Interviewer: What is the target, and where does the binder sit?

Designer: It is a group II intron maturase-specific domain-containing protein from Pseudomonadota. The site is mostly helical, with many lysines and arginines alongside exposed aromatic rings. A 66-residue minibinder lays two helices across it.

Interviewer: The target sequence is: MPTKKLKSFKQAVKGKTPRNSGKPLRDVIHALNPLLRGFSQYFRIANAKQRFSALAHWIRRRLRSIQLKLWKKPQRLHRRLKQLGYQPPFKAISMRTWRNAASPLVHYAMPNEWFTGVGLYNLEEVETGKVFSVYAEW

The starting binder, our first running best, is: HMSIYERRLKFLNKTIAEIISQMTVQIQDGDGDEDQREELRELREELMSHLEFKEEVEEQRDKANQ

How are its variants judged?

Designer: Every structure and outcome is computed rather than measured, with effects read from comparisons of predicted interfaces.

Interviewer: What do the binder mutations E38A and L43F do together?

Designer: Computed binding stays about level. In the second helix, Ala38 gives up the glutamate's salt bridge to target Arg19, and Phe43 rests against target His57, whereas leucine met Arg61. Binder Asp35 and Glu39 also lose contacts with target Lys14 and Trp58, respectively. Neither mutation is kept.

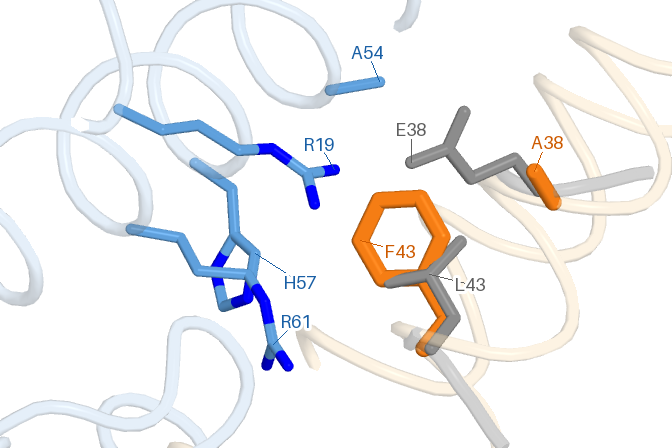
L43F and E38A near target Arg19, His57 and Arg61, with old side chains in gray, new ones in orange and target residues in blue. The close-ups each come from a single predicted structure, whose polar contacts are dashed; a bond that most other predictions lack is treated as absent in the text.

Interviewer: And Q28L, in the first helix?

Designer: The modelled interaction is essentially unchanged, so glutamine stays. Neither side chain makes lasting contact with the target, which probably leaves leucine's hydrophobic surface unused.

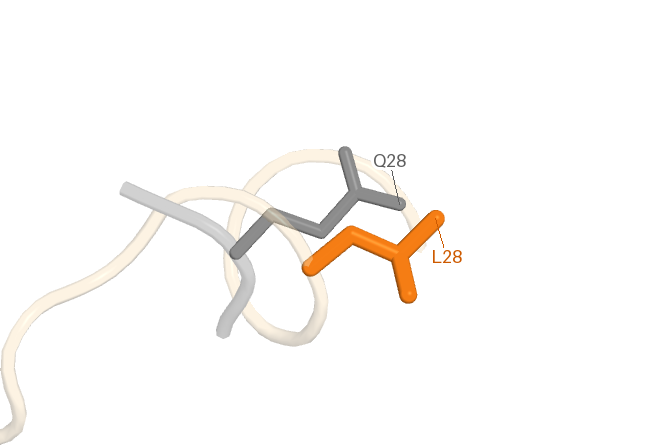
Q28L, with no target residue close enough to draw.

Interviewer: What about R8K?

Designer: It is predicted to leave the complex about as stable, and is set aside. In the first helix, Arg8 only grazes target Tyr86, Gln87 and Tyr108. Lysine keeps the charge and lies against Tyr108 with a backbone hydrogen bond, but to no evident benefit.

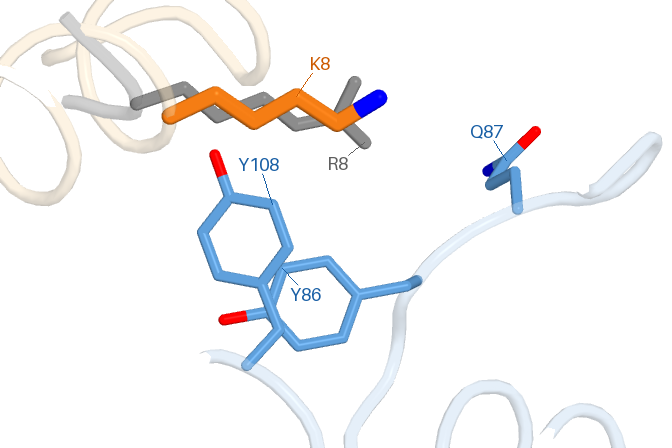
R8K beside target Tyr86, Gln87 and Tyr108.

Interviewer: How does F53L fare?

Designer: Computed binding holds steady, and the running best stands. Leucine reaches from the second helix to target Pro104 and Tyr108 just as phenylalanine does, suggesting that nonpolar contact here doesn't require a ring.

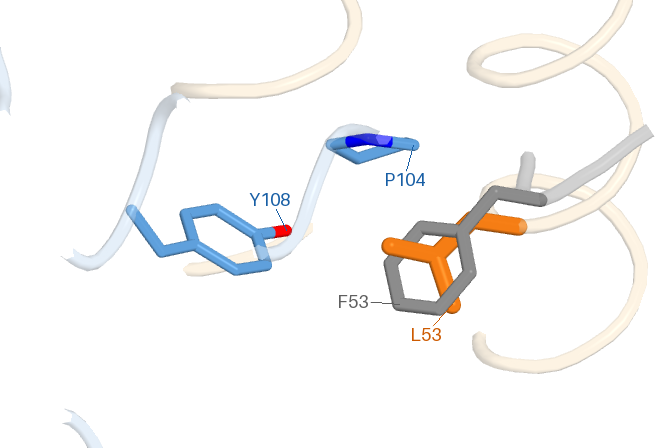
F53L against target Pro104 and Tyr108.

Interviewer: What happens with D35T?

Designer: The modelled interaction is about as strong as before, and the mutation isn't kept. Early in the second helix, Asp35 hydrogen-bonds to target Gln11 and forms a salt bridge with Lys14. Threonine hardly reaches either, so those bonds seem to contribute little.

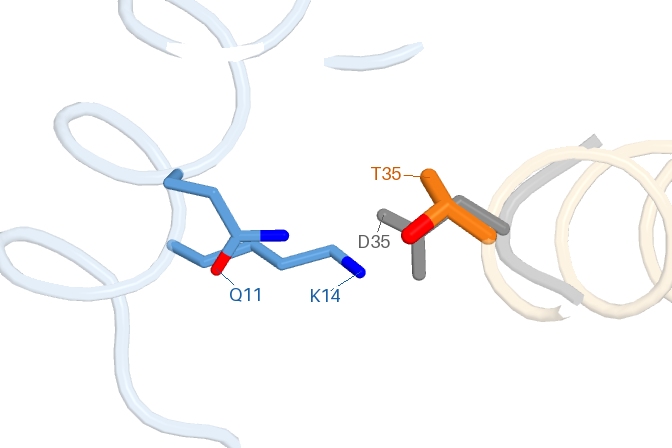
D35T near target Gln11 and Lys14.

Interviewer: And the charge reversal K63E?

Designer: It is predicted neither to stabilize nor to destabilize the complex. Near the binder's C-terminus, neither residue engages the target consistently. Lysine remains.

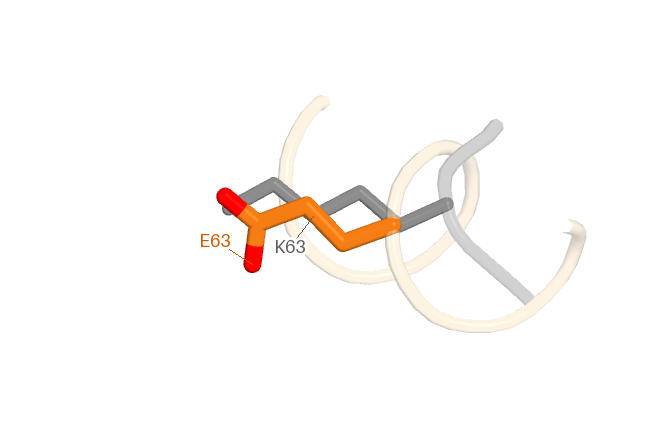
K63E, with no target residue within drawing range.

Interviewer: What about V25D with E42R?

Designer: Computed binding goes down, and the pair is dropped. Binder Val25 sits against target Gln50, Arg51 and Ala54, while Glu42 forms salt bridges to target Arg19 and Arg61. The variant can't be placed reliably, so its contacts are unknown. Burying an aspartate could be costly, as could facing arginines with another arginine, but the two effects aren't separated.

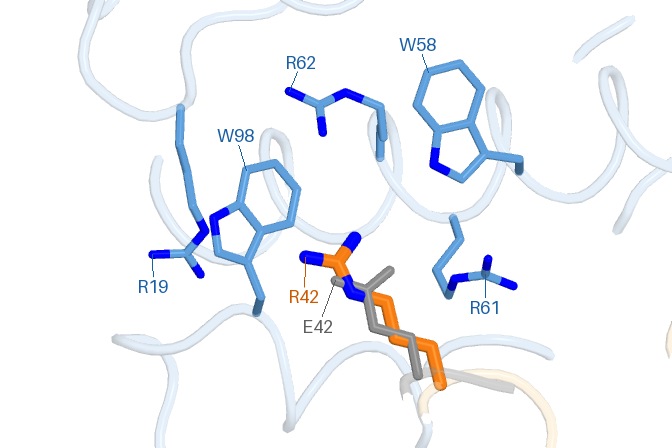
E42R among target Arg19, Trp58, Arg61, Arg62 and Trp98.

Interviewer: How does D35S compare with the running best?

Designer: There is no appreciable change in computed binding, so aspartate stays. Serine gives up the bonds to target Gln11 and Lys14, merely brushing the lysine. As with threonine, the loss is tolerated, perhaps because water competes for such polar contacts.

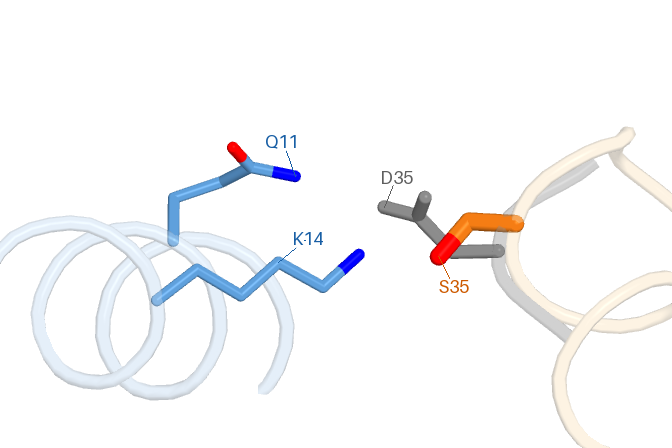
D35S beside target Gln11 and Lys14.

Interviewer: What does E46S do?

Designer: The modelled interaction gets neither stronger nor weaker, and glutamate is retained. Midway along the second helix, Glu46 hydrogen-bonds to target His57, pairs with Arg61 and leans on Ala102. Serine only skims Ala102. The contacts don't explain why that costs so little.

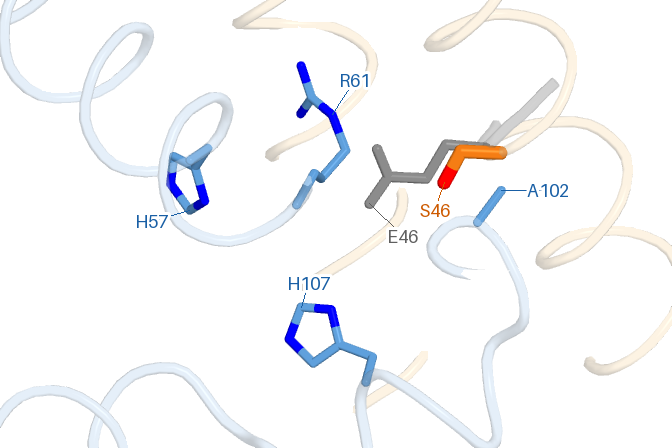
E46S with target His57, Arg61, Ala102 and His107.

Interviewer: And S21T?

Designer: Predicted stability is much the same, so it isn't adopted. In the first helix, Ser21 scarcely reaches target Gln50. Threonine, with an extra methyl group, settles against it, apparently adding too little to matter.

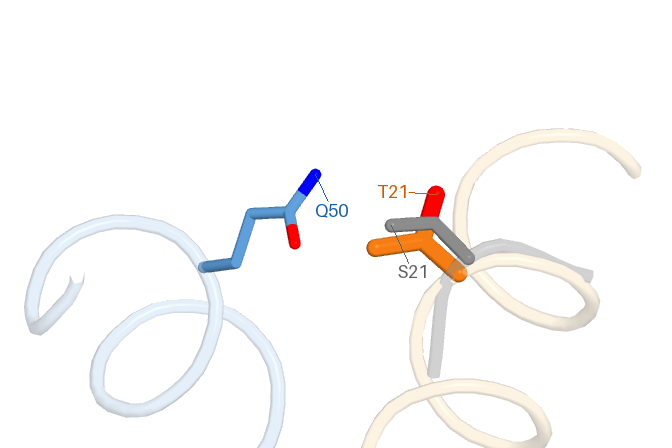
S21T next to target Gln50.

Interviewer: What comes of E56Q?

Designer: Computed binding hardly moves, and the running best is unchanged. Late in the second helix, Glu56 forms a salt bridge with target Lys91, whereas neutral glutamine finds no regular partner. That bridge looks dispensable.

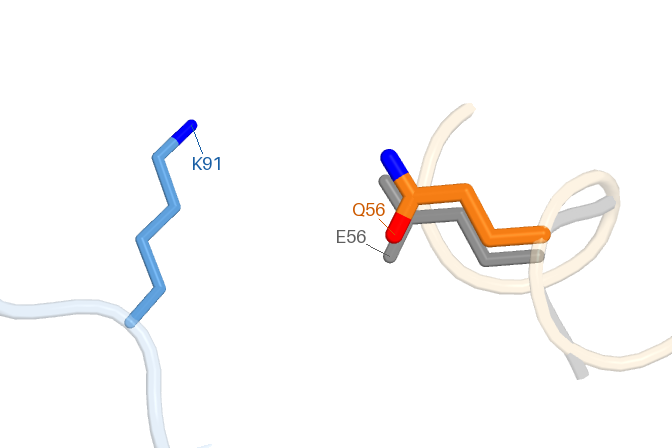
E56Q near target Lys91.

Interviewer: How about D33E together with R41Q?

Designer: The modelled interaction stays comparable, and neither is kept. In the binder's loop, Asp33 has a salt bridge to target Lys7, which the longer glutamate only grazes. Gln41 removes a positive charge from beside target Arg99. The effects may cancel, or both may be small.

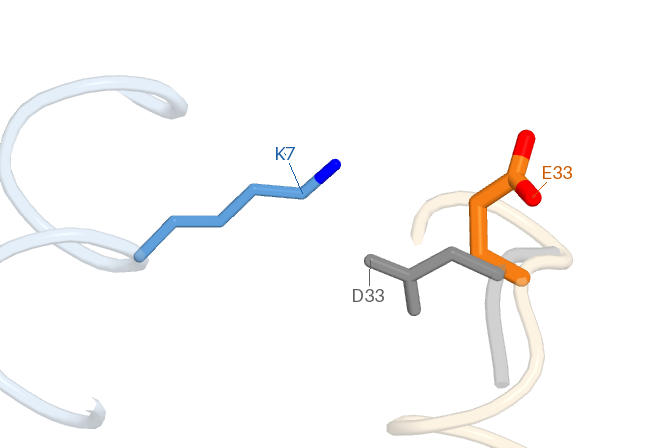
D33E beside target Lys7.

Interviewer: What happens with Q22E?

Designer: It is predicted to stabilize the complex, and this variant becomes the running best. In the first helix, Gln22 lies against target Ala54 and His57. Glutamate keeps both, adds Trp58 and forms a salt bridge with Arg61. It plausibly suits the spot by offering nearly the same shape with a complementary charge. Elsewhere, binder Phe11 gains contact with target Pro111, and binder Glu18 hydrogen-bonds to target Asn112.

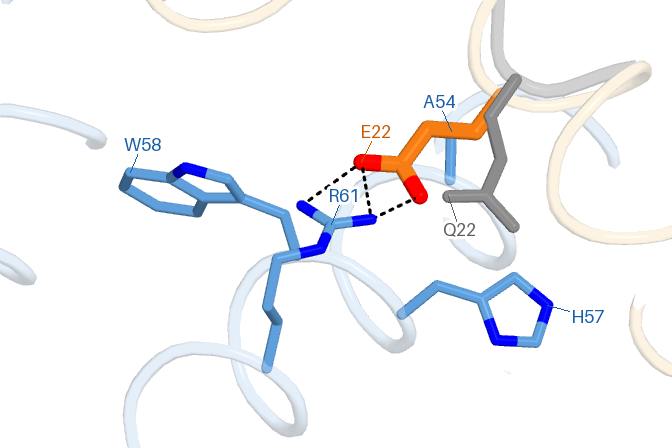
Q22E among target Ala54, His57, Trp58 and Arg61.

Interviewer: And F11L with E39W?

Designer: The modelled interaction gets weaker, so both are discarded. Binder Phe11 spans target His107, Tyr108 and Pro111, while leucine reaches only Tyr108. Binder Glu39, which pairs with target Lys10 in the running best, becomes a tryptophan lying against Lys10 and Trp58. Binder Leu43 also loses touch with target Arg61. Either the reduced packing or the missing charge could be responsible.

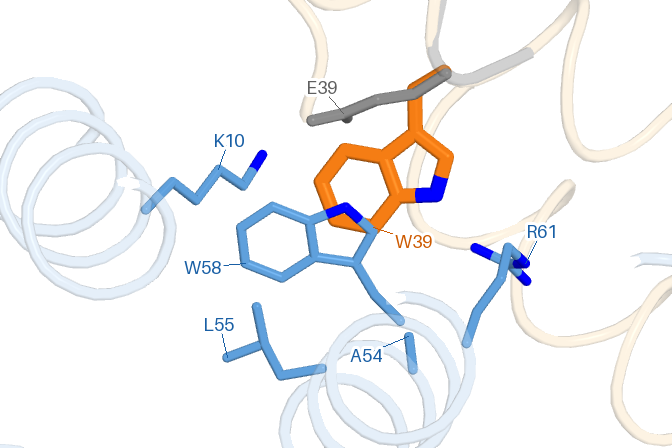
E39W near target Lys10, Ala54, Leu55, Trp58 and Arg61.

Interviewer: What do S21N and R41S do together?

Designer: Computed binding goes up sharply, making this the running best. Where Ser21 only brushed target Gln50, asparagine's amide hydrogen-bonds to both its side chain and its backbone. Binder Arg41 had no stable partner, while Ser41 hydrogen-bonds to target Arg99. Binder Ile19 and Glu46 also gain contacts with target His57, and binder Glu42 bridges to target Arg61. Better-matched polar groups probably help, though neither mutation can take the credit alone.

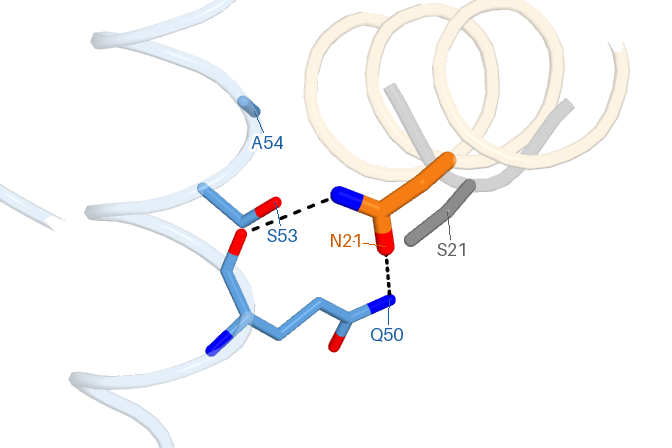
S21N with target Gln50, Ser53 and Ala54.

Interviewer: What about L12G plus E46M?

Designer: The pair is predicted to destabilize the complex severely, and is rejected. Binder Leu12 rests on target Tyr108, while binder Glu46 bonds with target His57, His107 and Arg61 and touches Ala102. No dependable arrangement emerges for the variant. Glycine removes packing and tends to loosen helices, and methionine can't form the salt bridge. The tolerance of E46S casts suspicion on glycine, but that involved a different side chain in an earlier binder.

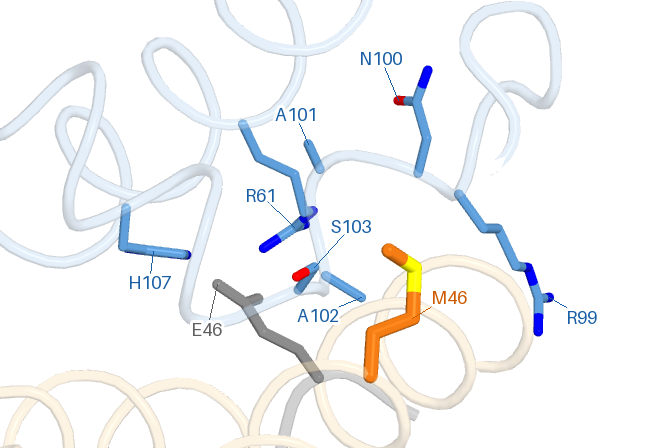
E46M laid onto the earlier design's pose, near target Arg61, Arg99, Ala102 and His107.

Interviewer: How does L43V fare?

Designer: The modelled interaction gets stronger, so Val43 joins the running best. Leucine presses against target Arg61, which the shorter valine scarcely reaches, so direct contact doesn't explain the gain. Along the same helix, binder Glu39 and Glu56 gain salt bridges to target Lys14 and Lys91, and binder Glu45 meets target Ala102, although binder Glu18 loses target His57. A smaller side chain may let the second helix settle differently.

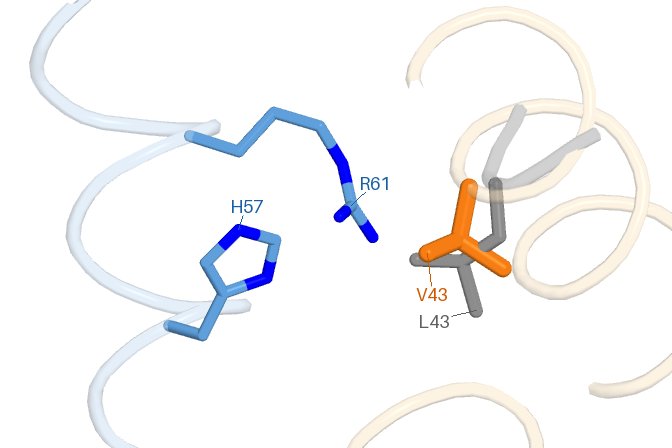
L43V beside target His57 and Arg61.

Interviewer: And E22F?

Designer: Computed binding goes down, so glutamate stays. Phenylalanine still contacts target Ala54 and Trp58, but loses the hydrogen bond to His57 and the salt bridge to Arg61. Binder Ile19 and Glu39 lose contacts too. With glutamine also trailing glutamate, charge seems more useful here than bulk.

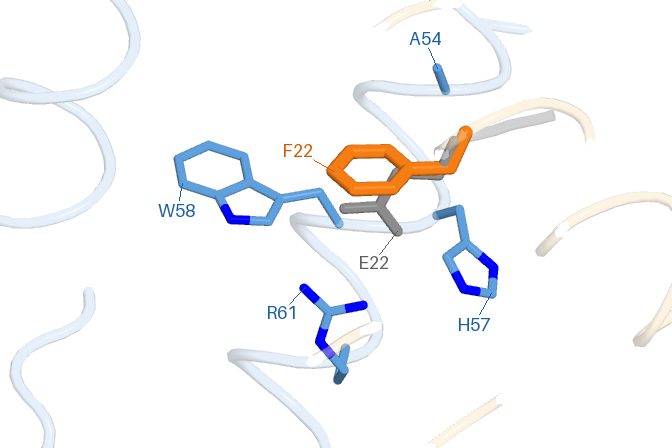
E22F among target Ala54, His57, Trp58 and Arg61.

Interviewer: Which variant is best overall?

Designer: The one carrying S21N, Q22E, R41S and L43V, whose computed binding is far above the start's. Its sequence is: HMSIYERRLKFLNKTIAEIINEMTVQIQDGDGDEDQREELSEVREELMSHLEFKEEVEEQRDKANQ

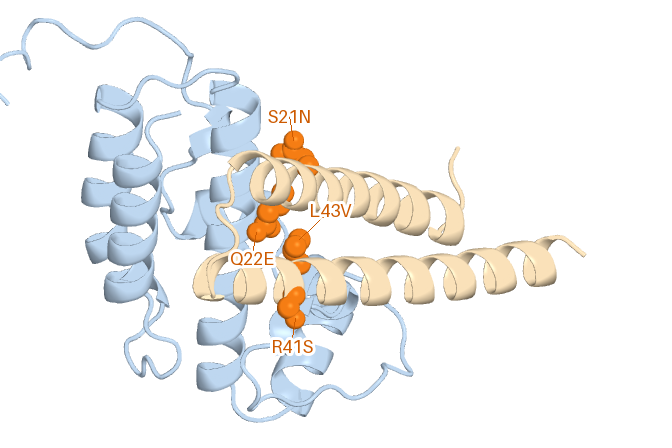
The final complex, with the target pale blue, the binder pale orange and side chains that differ from the start as orange spheres.

Interviewer: So what does this target want from a binder?

Designer: The predictions favor an acidic face toward its basic residues, with nonpolar packing alongside. In the confidently modelled final interface, the clearest preferences are binder Glu22, pairing with target Arg61, and a compact Val43 nearby. Binder Asn21 and Ser41 are favored as a pair, hydrogen-bonding to target Gln50 and Arg99.

Binder Phe11, Leu12 and Phe53 cover the target patch around Pro104 and Tyr108, with leucine also acceptable at 53. Binder Val25 meets target Ala54, and binder Glu42 and Glu46 join the acids around target Arg61. Some salt bridges matter less, since those from binder positions 35, 46 and 56 can each be removed from the starting binder at little predicted cost.

The predictions argue against phenylalanine at binder position 22. On the less certain evidence of paired mutations, they also discourage shrinking the hydrophobic side chains at 11 and 12, putting a charge at 25, and replacing the acids at 39, 42 and 46 with bulky nonpolar or positive residues.